Biochemist: The target is the cohesin loading complex subunit SCC4 homolog, possibly just one domain: MMAAGTEAPDSWYLALLGFAEHFRTSSPPKIRLCVHCLQAVFQFKPPQRVEARTHLQLGSVLYHHTKNSELARTHLEKATLTHDSFLSF

The starting nanobody is: QVQLVESGGGLVQAGGSLKVSCAASGRTFSSYIMAWFRQAPGKEREFVSGIYPDGGTNYADSVKGRFTISRDNTKNTVSLQMDSLKPEDTAVYYCAALLIVPEYPGLDLLYAYWGQGTQVTVSS

The two are predicted to dock like this:
């Protein structure tokens, strides 16, 4: 049994991505929950490909569903940088 | 803060069915994301299925159409009905719970809990 409150096995980020998509496509969309799930992905050591995808998804959701355009831009830039870093090496 | 106890594992022939259940103790069960993971010998633990507080579900591609997750918030249980079982479904099945507590944008607190697992063995 893993200790409570510590990092869980890596596969939780897969579950969180699935939960985020469920909330985003709900009727009505549950954007707050979607964002929380996406943000939680980073706490489970996602591979760089997944990290970049998560930044892109966060940026898109924030851009389309909130007034926080600066935070949306930050995530979109991080998605590009994370992707480029992976490909550059 | 929450304890999870799986039950219902066992030996079943290929093509058969089995239901595993998870009893949760502790407050606020209805607020937890509940999930099943599994781990076969020599393999990493993999996501099987999840069910959200609102009842929405998600399934790994390998089990979609054969497995059904459900929850009963009045009995604090989550269940996984497994139909059309295959030998490759043999694994220890773990009940898991996740609570996301928003404290600050980008600084959500995550509380993850795991059961001890229940063995499911599918013979040919």
């Amino acid at each position: 049994m893993m200790a409570a409150g510590t990092e869980a096995p890596d596969s939780w980020y897969l579950a969180l991505l699935g939960f985020a998509e469920h909330f985003r496509t709900s009727s009505p969309p549950k954007i707050r929950l979607c964002v929380h799930c996406l943000q939680a992905v980073f706490q489970f050591k996602p591979p760089q490909r997944v990290e970049a995808r998560t930044h892109l998804q966060l940026g898109s959701v924030l851009y389309h569903h909130t007034k926080n355009s600066e935070l949306a831009r930050t995530h979109l830039e991080k998605a590009t940088l994370t992707h480029d870093s992976f490909l550059s090496f | 803060q929450v304890q999870l106890v799986e039950s219902g594992g066992g030996l079943v022939q290929a093509g058969g069915s089995l239901k595993v259940s998870c009893a949760a103790s502790g407050r606020t069960f209805s607020s937890y994301i509940m999930a099943w993971f599994r781990q076969a010998p020599g393999k990493e633990r993999e996501f099987v299925s999840g069910i959200y507080p609102d009842g929405g579900t998600n399934y790994a591609d390998s089990v979609k159409g054969r497995f059904t997750i459900s929850r009963d918030n009045t009995k604090n249980t989550v269940s996984l009905q497994m139909d059309s079982l295959k030998p490759e479904d043999t694994a220890v099945y773990y009940c898991a719970a996740l609570l996301i507590v928003p404290e600050y944008p980008g600084l959500d607190l995550l509380y993850a809990y795991w059961g001890q697992g229940t063995q499911v063995t599918v013979s040919s």

Where does it sit?

Structural biologist: On a largely helical surface that includes target Trp12, Phe19, Phe23, His36 and Phe44. All structures and binding outcomes here come from prediction, not from experiment. Numbering is sequential along each chain, not an antibody scheme.

Biochemist: The first trial makes G50K and Y52D in CDR2, and P105G in CDR3. Gly50 grazes target Phe19, Tyr52 rests against Phe19 and Phe23, and Pro105 has no regular partner.

Structural biologist: The variant is predicted to bind worse, with no reliable placement. Charges probably suit that aromatic patch poorly. The starting design remains the parent, the best so far.

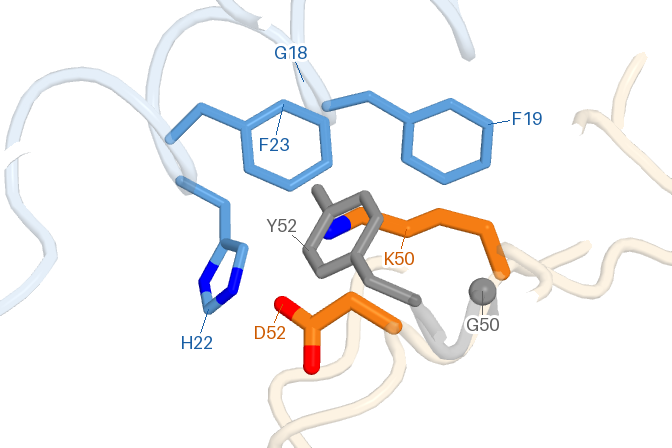
Y52D and G50K near target Phe19 and Phe23, with old side chains gray, new ones orange and target residues blue. In every panel, a dashed line is a polar contact in that particular model; the text counts only contacts that most of the models share.

Biochemist: What about Y52L with D108S? Tyr52 covers those phenylalanines, while Asp108 in CDR3 hydrogen-bonds to target His36 and, through backbone, Gln43.

Structural biologist: Computed binding is about unchanged, so the parent stays. Leu52 keeps both phenylalanines and adds target His22, suggesting that a nonaromatic hydrophobe can serve. Ser108 retains only the backbone bond.

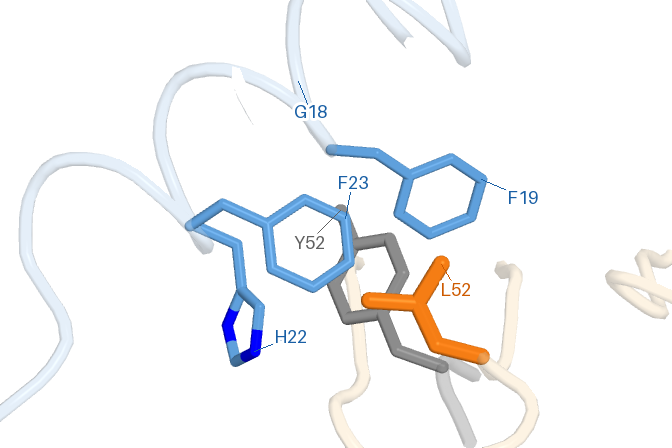
Y52L beside target Phe19, His22 and Phe23.

Biochemist: Next come L98W, I100Y, L110M and Y113M in CDR3. On the target, Leu98 touches Trp12 and Leu16; Ile100, His36; Leu110, Ala40, Gln43 and Phe44; and Tyr113, Ala4.

Structural biologist: The predicted effect is negative, and the arrangement becomes uncertain. The large rings at 98 and 100 may crowd the interface.

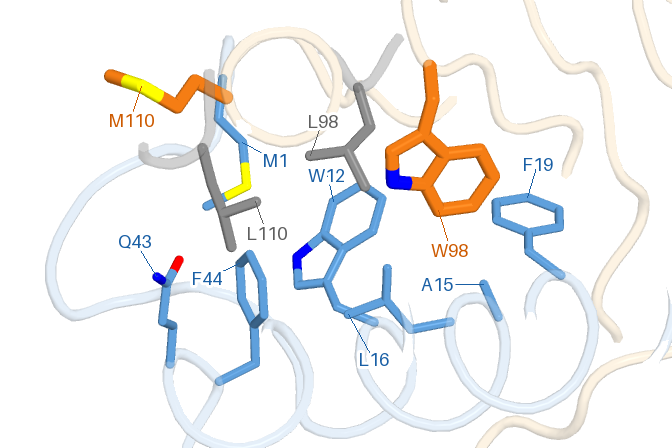
L110M and L98W near target Trp12, Leu16 and Phe44.

Biochemist: And D54P, A96L and Y113W? Asp54 in CDR2 forms a salt bridge with target Lys30; in CDR3, Ala96 meets Trp12 and Tyr113 meets Ala4.

Structural biologist: Computed binding goes down, without a trustworthy pose. Proline cannot make the salt bridge, and leucine may leave Trp12 too little room.

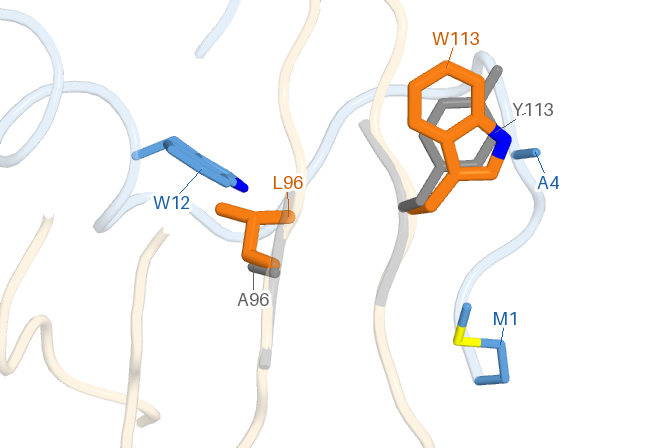
A96L and Y113W overlaid on the parent's pose, near target Trp12 and Ala4.

Biochemist: Take I33V, I100D and L110F. Ile33 in CDR1 contacts target Phe19, Ile100 contacts His36, and Leu110 lies against Ala40, Gln43 and Phe44.

Structural biologist: This is predicted to bind more weakly and finds no convincing position. Burying aspartate could be costly, though the other substitutions may contribute.

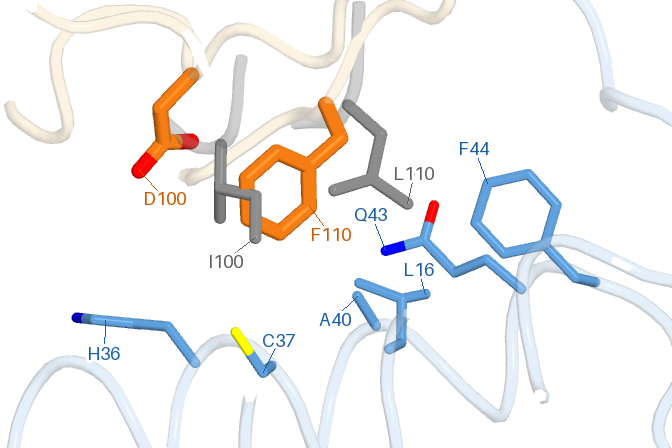
L110F and I100D overlaid on the parent's pose, near target His36, Ala40 and Phe44.

Biochemist: Now I100L, P105G and L107V, all in CDR3. Only Ile100 has a steady partner, target His36.

Structural biologist: The predicted effect is positive, making this the parent. The pose shifts: Leu100 reaches target Ala40, Val107 takes over His36, and Ile33 gains Trp12, while Gly105 stays free. Asp108 loses its hydrogen bonds and framework Trp114 leaves target Pro9. Better nonpolar packing plausibly outweighs those losses.

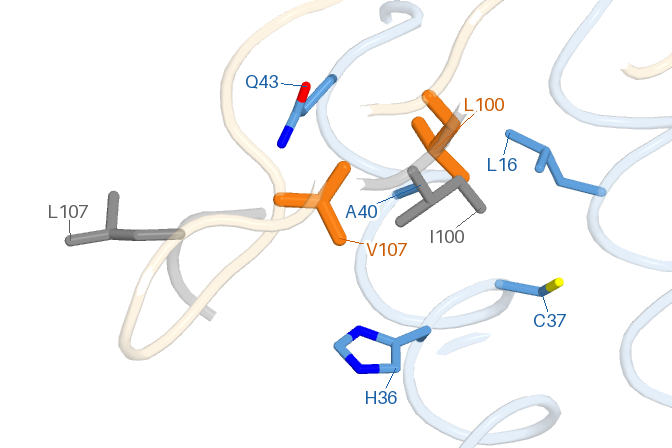
I100L and L107V near target His36 and Ala40.

Biochemist: What of A35K, I51V and Y52R? Ala35 in CDR1 touches target Trp12, Ile51 in CDR2 brushes Phe19, and Tyr52 covers Phe19 and Phe23.

Structural biologist: It is predicted to bind far worse, with no dependable pose. Long, charged side chains probably fit badly against these rings, especially where only alanine stood.

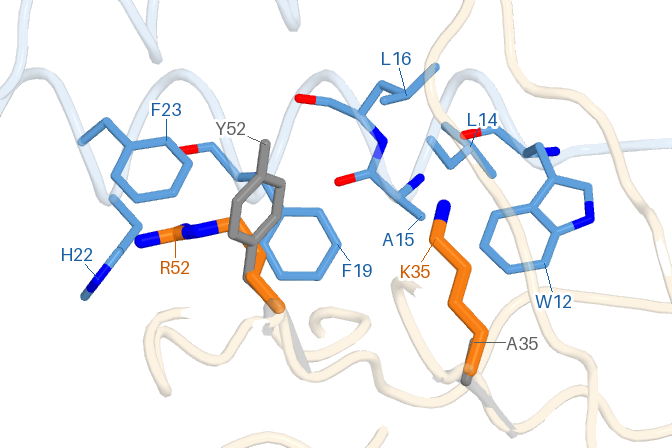
Y52R and A35K overlaid on the parent's pose, near target Trp12, Phe19 and Phe23.

Biochemist: Then G56P in CDR2, with P102V, G106E and D108S in CDR3. Gly56 skims target Phe19 and His22, Pro102 skims His36, and Asp108 skims Gln43; Gly106 has no steady contact.

Structural biologist: Computed binding goes up, and all four carry forward. In a shifted pose, Pro56 nestles against target His22 and Phe23, and Val102 against His36. Glu106 grazes Gln39, while Ser108 is free. Val107 gains a backbone hydrogen bond to Gln39, and Trp114 regains Pro9. Turning glancing contacts into real packing may explain the gain.

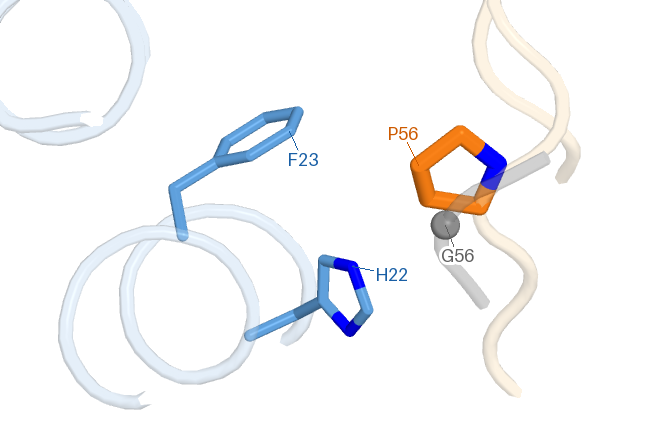
G56P beside target His22 and Phe23.

Biochemist: How about I33Y with P56G? Ile33 touches target Trp12 and Phe19, and Pro56 touches His22 and Phe23.

Structural biologist: The predicted effect is strongly negative, and placement is unreliable. Tyrosine may be too big between those rings, while glycine gives up proline's packing and stiffness.

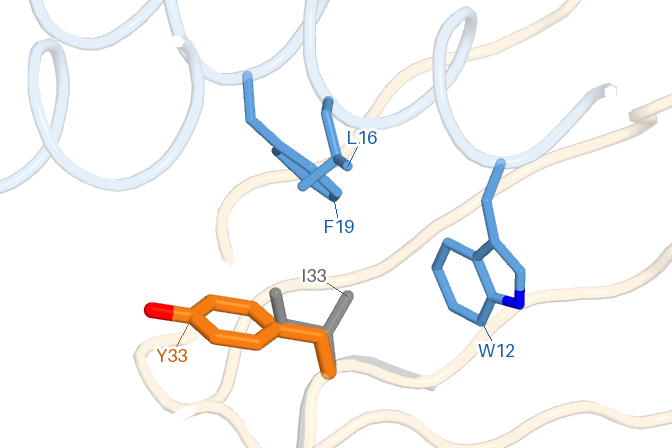
I33Y overlaid on the parent's pose, near target Trp12, Leu16 and Phe19.

Biochemist: Consider N58Y and V102P. Asn58 in CDR2 hydrogen-bonds to the backbone of target Ala15 and touches Phe19; Val102 sits against His36.

Structural biologist: That pair is expected to reduce affinity. Tyr58 covers target Gly18 and Phe19 without the hydrogen bond, and Pro102 only brushes His36. Val107 loses its Gln39 bond, and Leu110 leaves Gln43 and Phe44, though Leu109 reaches Phe44. A disturbed CDR3 may be responsible.

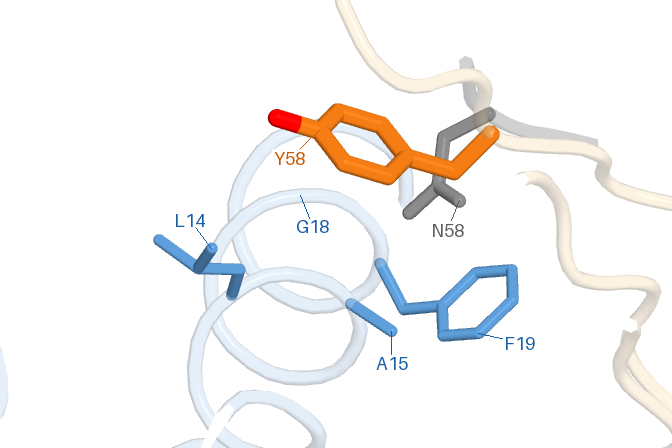
N58Y near target Ala15, Gly18 and Phe19.

Biochemist: And N58V with A112I? Asn58 has those same contacts, and Ala112 in CDR3 lightly touches target Met2, Thr6 and Glu7.

Structural biologist: This is predicted to bind more tightly and becomes the parent. Val58 lies against target Gly18 and Phe19, Ile112 reaches Phe44, and Trp114 gains Trp12. Added hydrophobic contact seems to repay the lost hydrogen bond, though neither substitution can be credited alone.

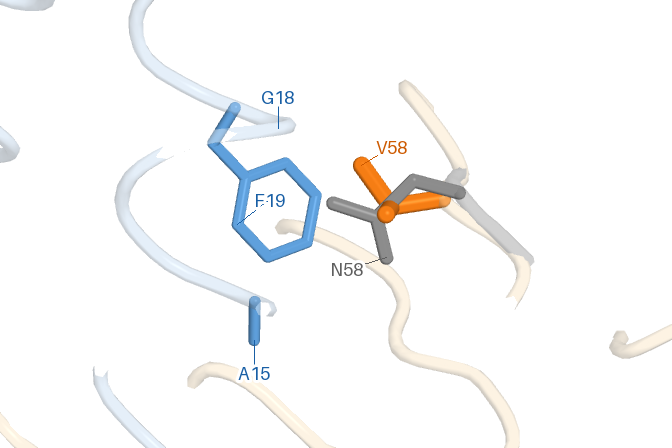
N58V near target Ala15, Gly18 and Phe19.

Biochemist: Next are T57A in CDR2 and A97L in CDR3. Thr57 just grazes target Phe19, and Ala97 just grazes Trp12.

Structural biologist: Computed binding goes down. Ala57 still grazes Phe19, Leu97 has no steady partner, and Ile112 replaces Trp114 against Trp12. These contacts don't clearly explain the decline.

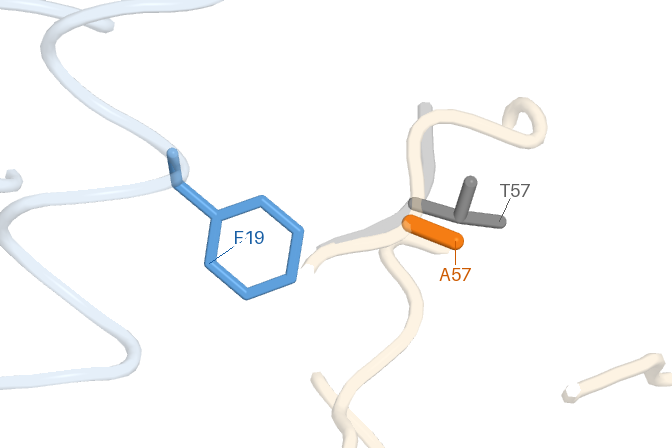
T57A beside target Phe19.

Biochemist: What about V58N, L109I and Y111D? Val58 contacts target Gly18 and Phe19, whereas Leu109 and Tyr111 in CDR3 have no consistent contacts.

Structural biologist: It is predicted to bind much more weakly. The pose moves, with Asn58 hydrogen-bonding to target Thr25 and the His22 backbone, Ile109 meeting His36, and Asp111 free. Glu106 and Val107 lose their packing and hydrogen bond, respectively, with Gln39, and framework Phe47 stops packing against Ser11. The new bonds apparently cannot compensate.

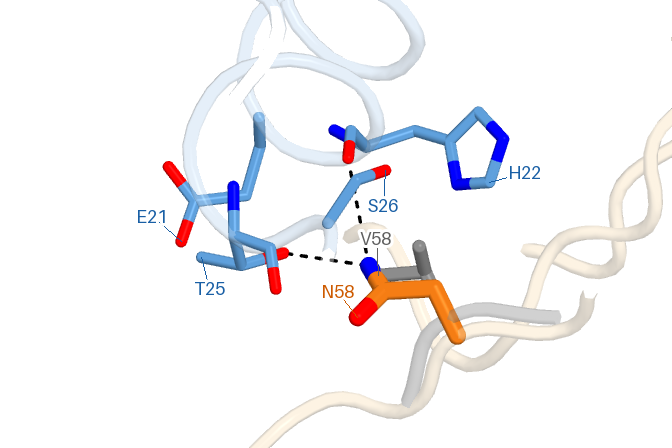
V58N with the parent overlaid on the new pose, near target His22, Thr25 and Ser26.

Biochemist: Now E106R with L109I. Glu106 leans on target Gln39, and Leu109 is unengaged.

Structural biologist: The predicted effect is about neutral, and the parent stands. Arg106 has no steady contact and Val107's bond to Gln39 goes. Ile109 takes target Gln43 and Phe44 from Leu110, perhaps an even exchange.

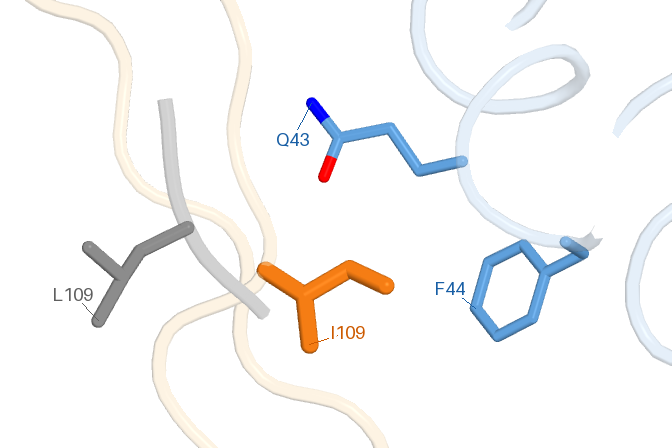
L109I with the parent overlaid on the new pose, near target Gln43 and Phe44.

Biochemist: And V58N with L109I only? Again, Val58 covers target Gly18 and Phe19, and Leu109 is free.

Structural biologist: This is predicted to bind worse. Asn58 bonds to the target Ala15 backbone and touches Phe19, while Ile109 and Tyr111 meet Met1. Since L109I was tolerated alongside E106R, losing valine is the likelier cause. The steeper fall with Y111D suggests that aspartate does further harm, although Tyr111 has no steady target contact in the parent.

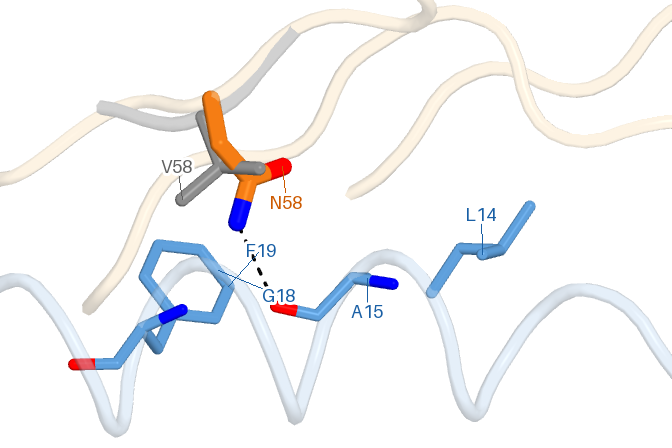
V58N near target Ala15, Gly18 and Phe19.

Biochemist: Take Y52A, A96G and I112Y. Tyr52 touches target Phe19, Phe23 and Cys37; Ala96 touches Trp12; and Ile112 touches Phe44.

Structural biologist: The combination is expected to reduce affinity. Ala52 keeps only Phe19, Gly96 hardly reaches Trp12, and Ile33 and Phe47 lose target Trp12 and Ser11, respectively. Tyr112 spreads across Pro9, Trp12 and Phe44, but probably cannot offset the gaps left by the smaller residues.

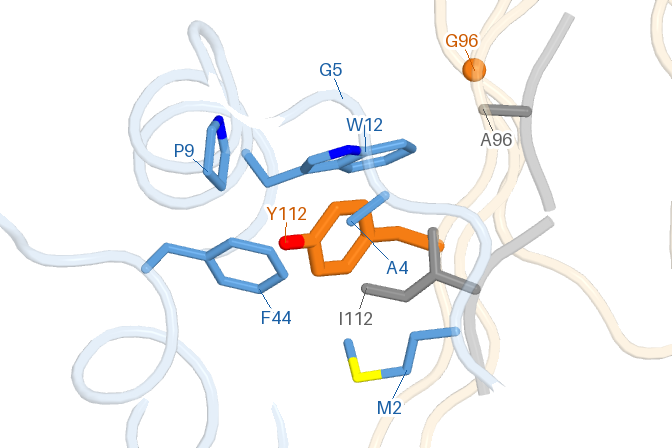
I112Y and A96G near target Pro9, Trp12 and Phe44.

Biochemist: What of V58W, G105H, V107F and I112A? On the target, Val58 meets Gly18 and Phe19, Gly105 skims His36 and Gln39, Val107 contacts those two and Ala40, and Ile112 meets Phe44.

Structural biologist: Computed binding goes down sharply, with no credible pose. Three bulky rings may overfill close-fitting positions, while alanine probably falls short of Phe44.

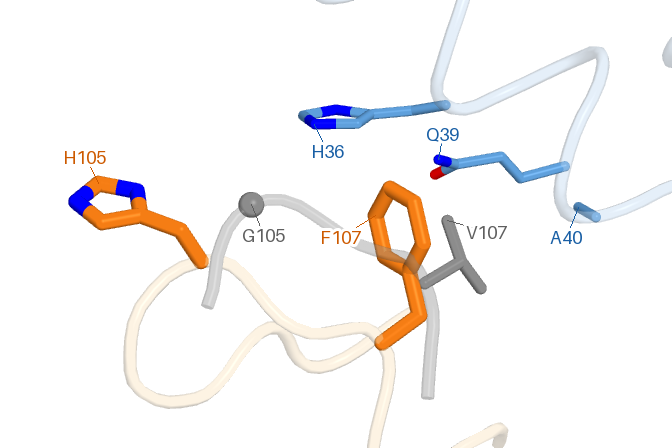
V107F and G105H overlaid on the parent's pose, near target His36, Gln39 and Ala40.

Biochemist: Which design is best overall?

Structural biologist: The parent carrying G56P, N58V, I100L, P102V, P105G, G106E, L107V, D108S and A112I. It is predicted to bind far better than the start, with moderate confidence in its interface: QVQLVESGGGLVQAGGSLKVSCAASGRTFSSYIMAWFRQAPGKEREFVSGIYPDGPTVYADSVKGRFTISRDNTKNTVSLQMDSLKPEDTAVYYCAALLLVVEYGEVSLLYIYWGQGTQVTVSS

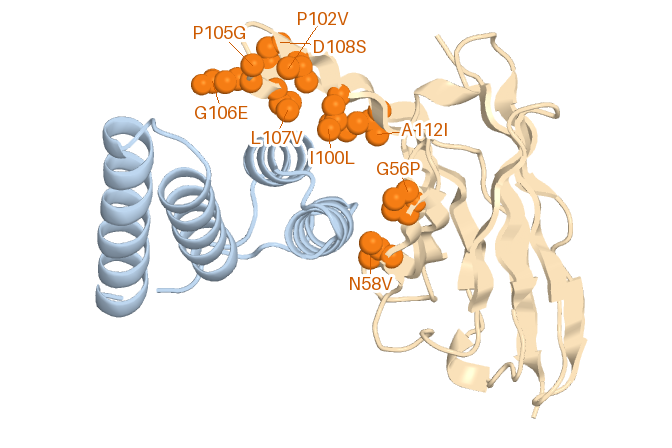
The final complex, with the target pale blue, the binder pale orange and side chains that differ from the start as orange spheres.

Biochemist: So what does this target want?

Structural biologist: The predictions favor closely fitted hydrophobic side chains, although substitutions came in groups, so individual preferences are inferred. Around target Trp12, that means small alanines at binder positions 35 and 96, with Ile33, Leu98 and framework Phe37 and Trp114; Phe47 holds neighboring Ser11 and Ala15. The patch around target Phe19, His22 and Phe23 suits a sizable hydrophobe at 52, proline at 56 and valine at 58. Target His36 through Phe44 suits aliphatic Leu100, Val102, Val107, Leu110 and Ile112, with a backbone hydrogen bond to Gln39. Positions 106 and 108 look more tolerant.

The predictions argue against charges at 35, 50, 52, 100 or 111, bulky rings at 33, 58, 98, 100 or 107, and trimming side chains that cover the target's aromatic residues.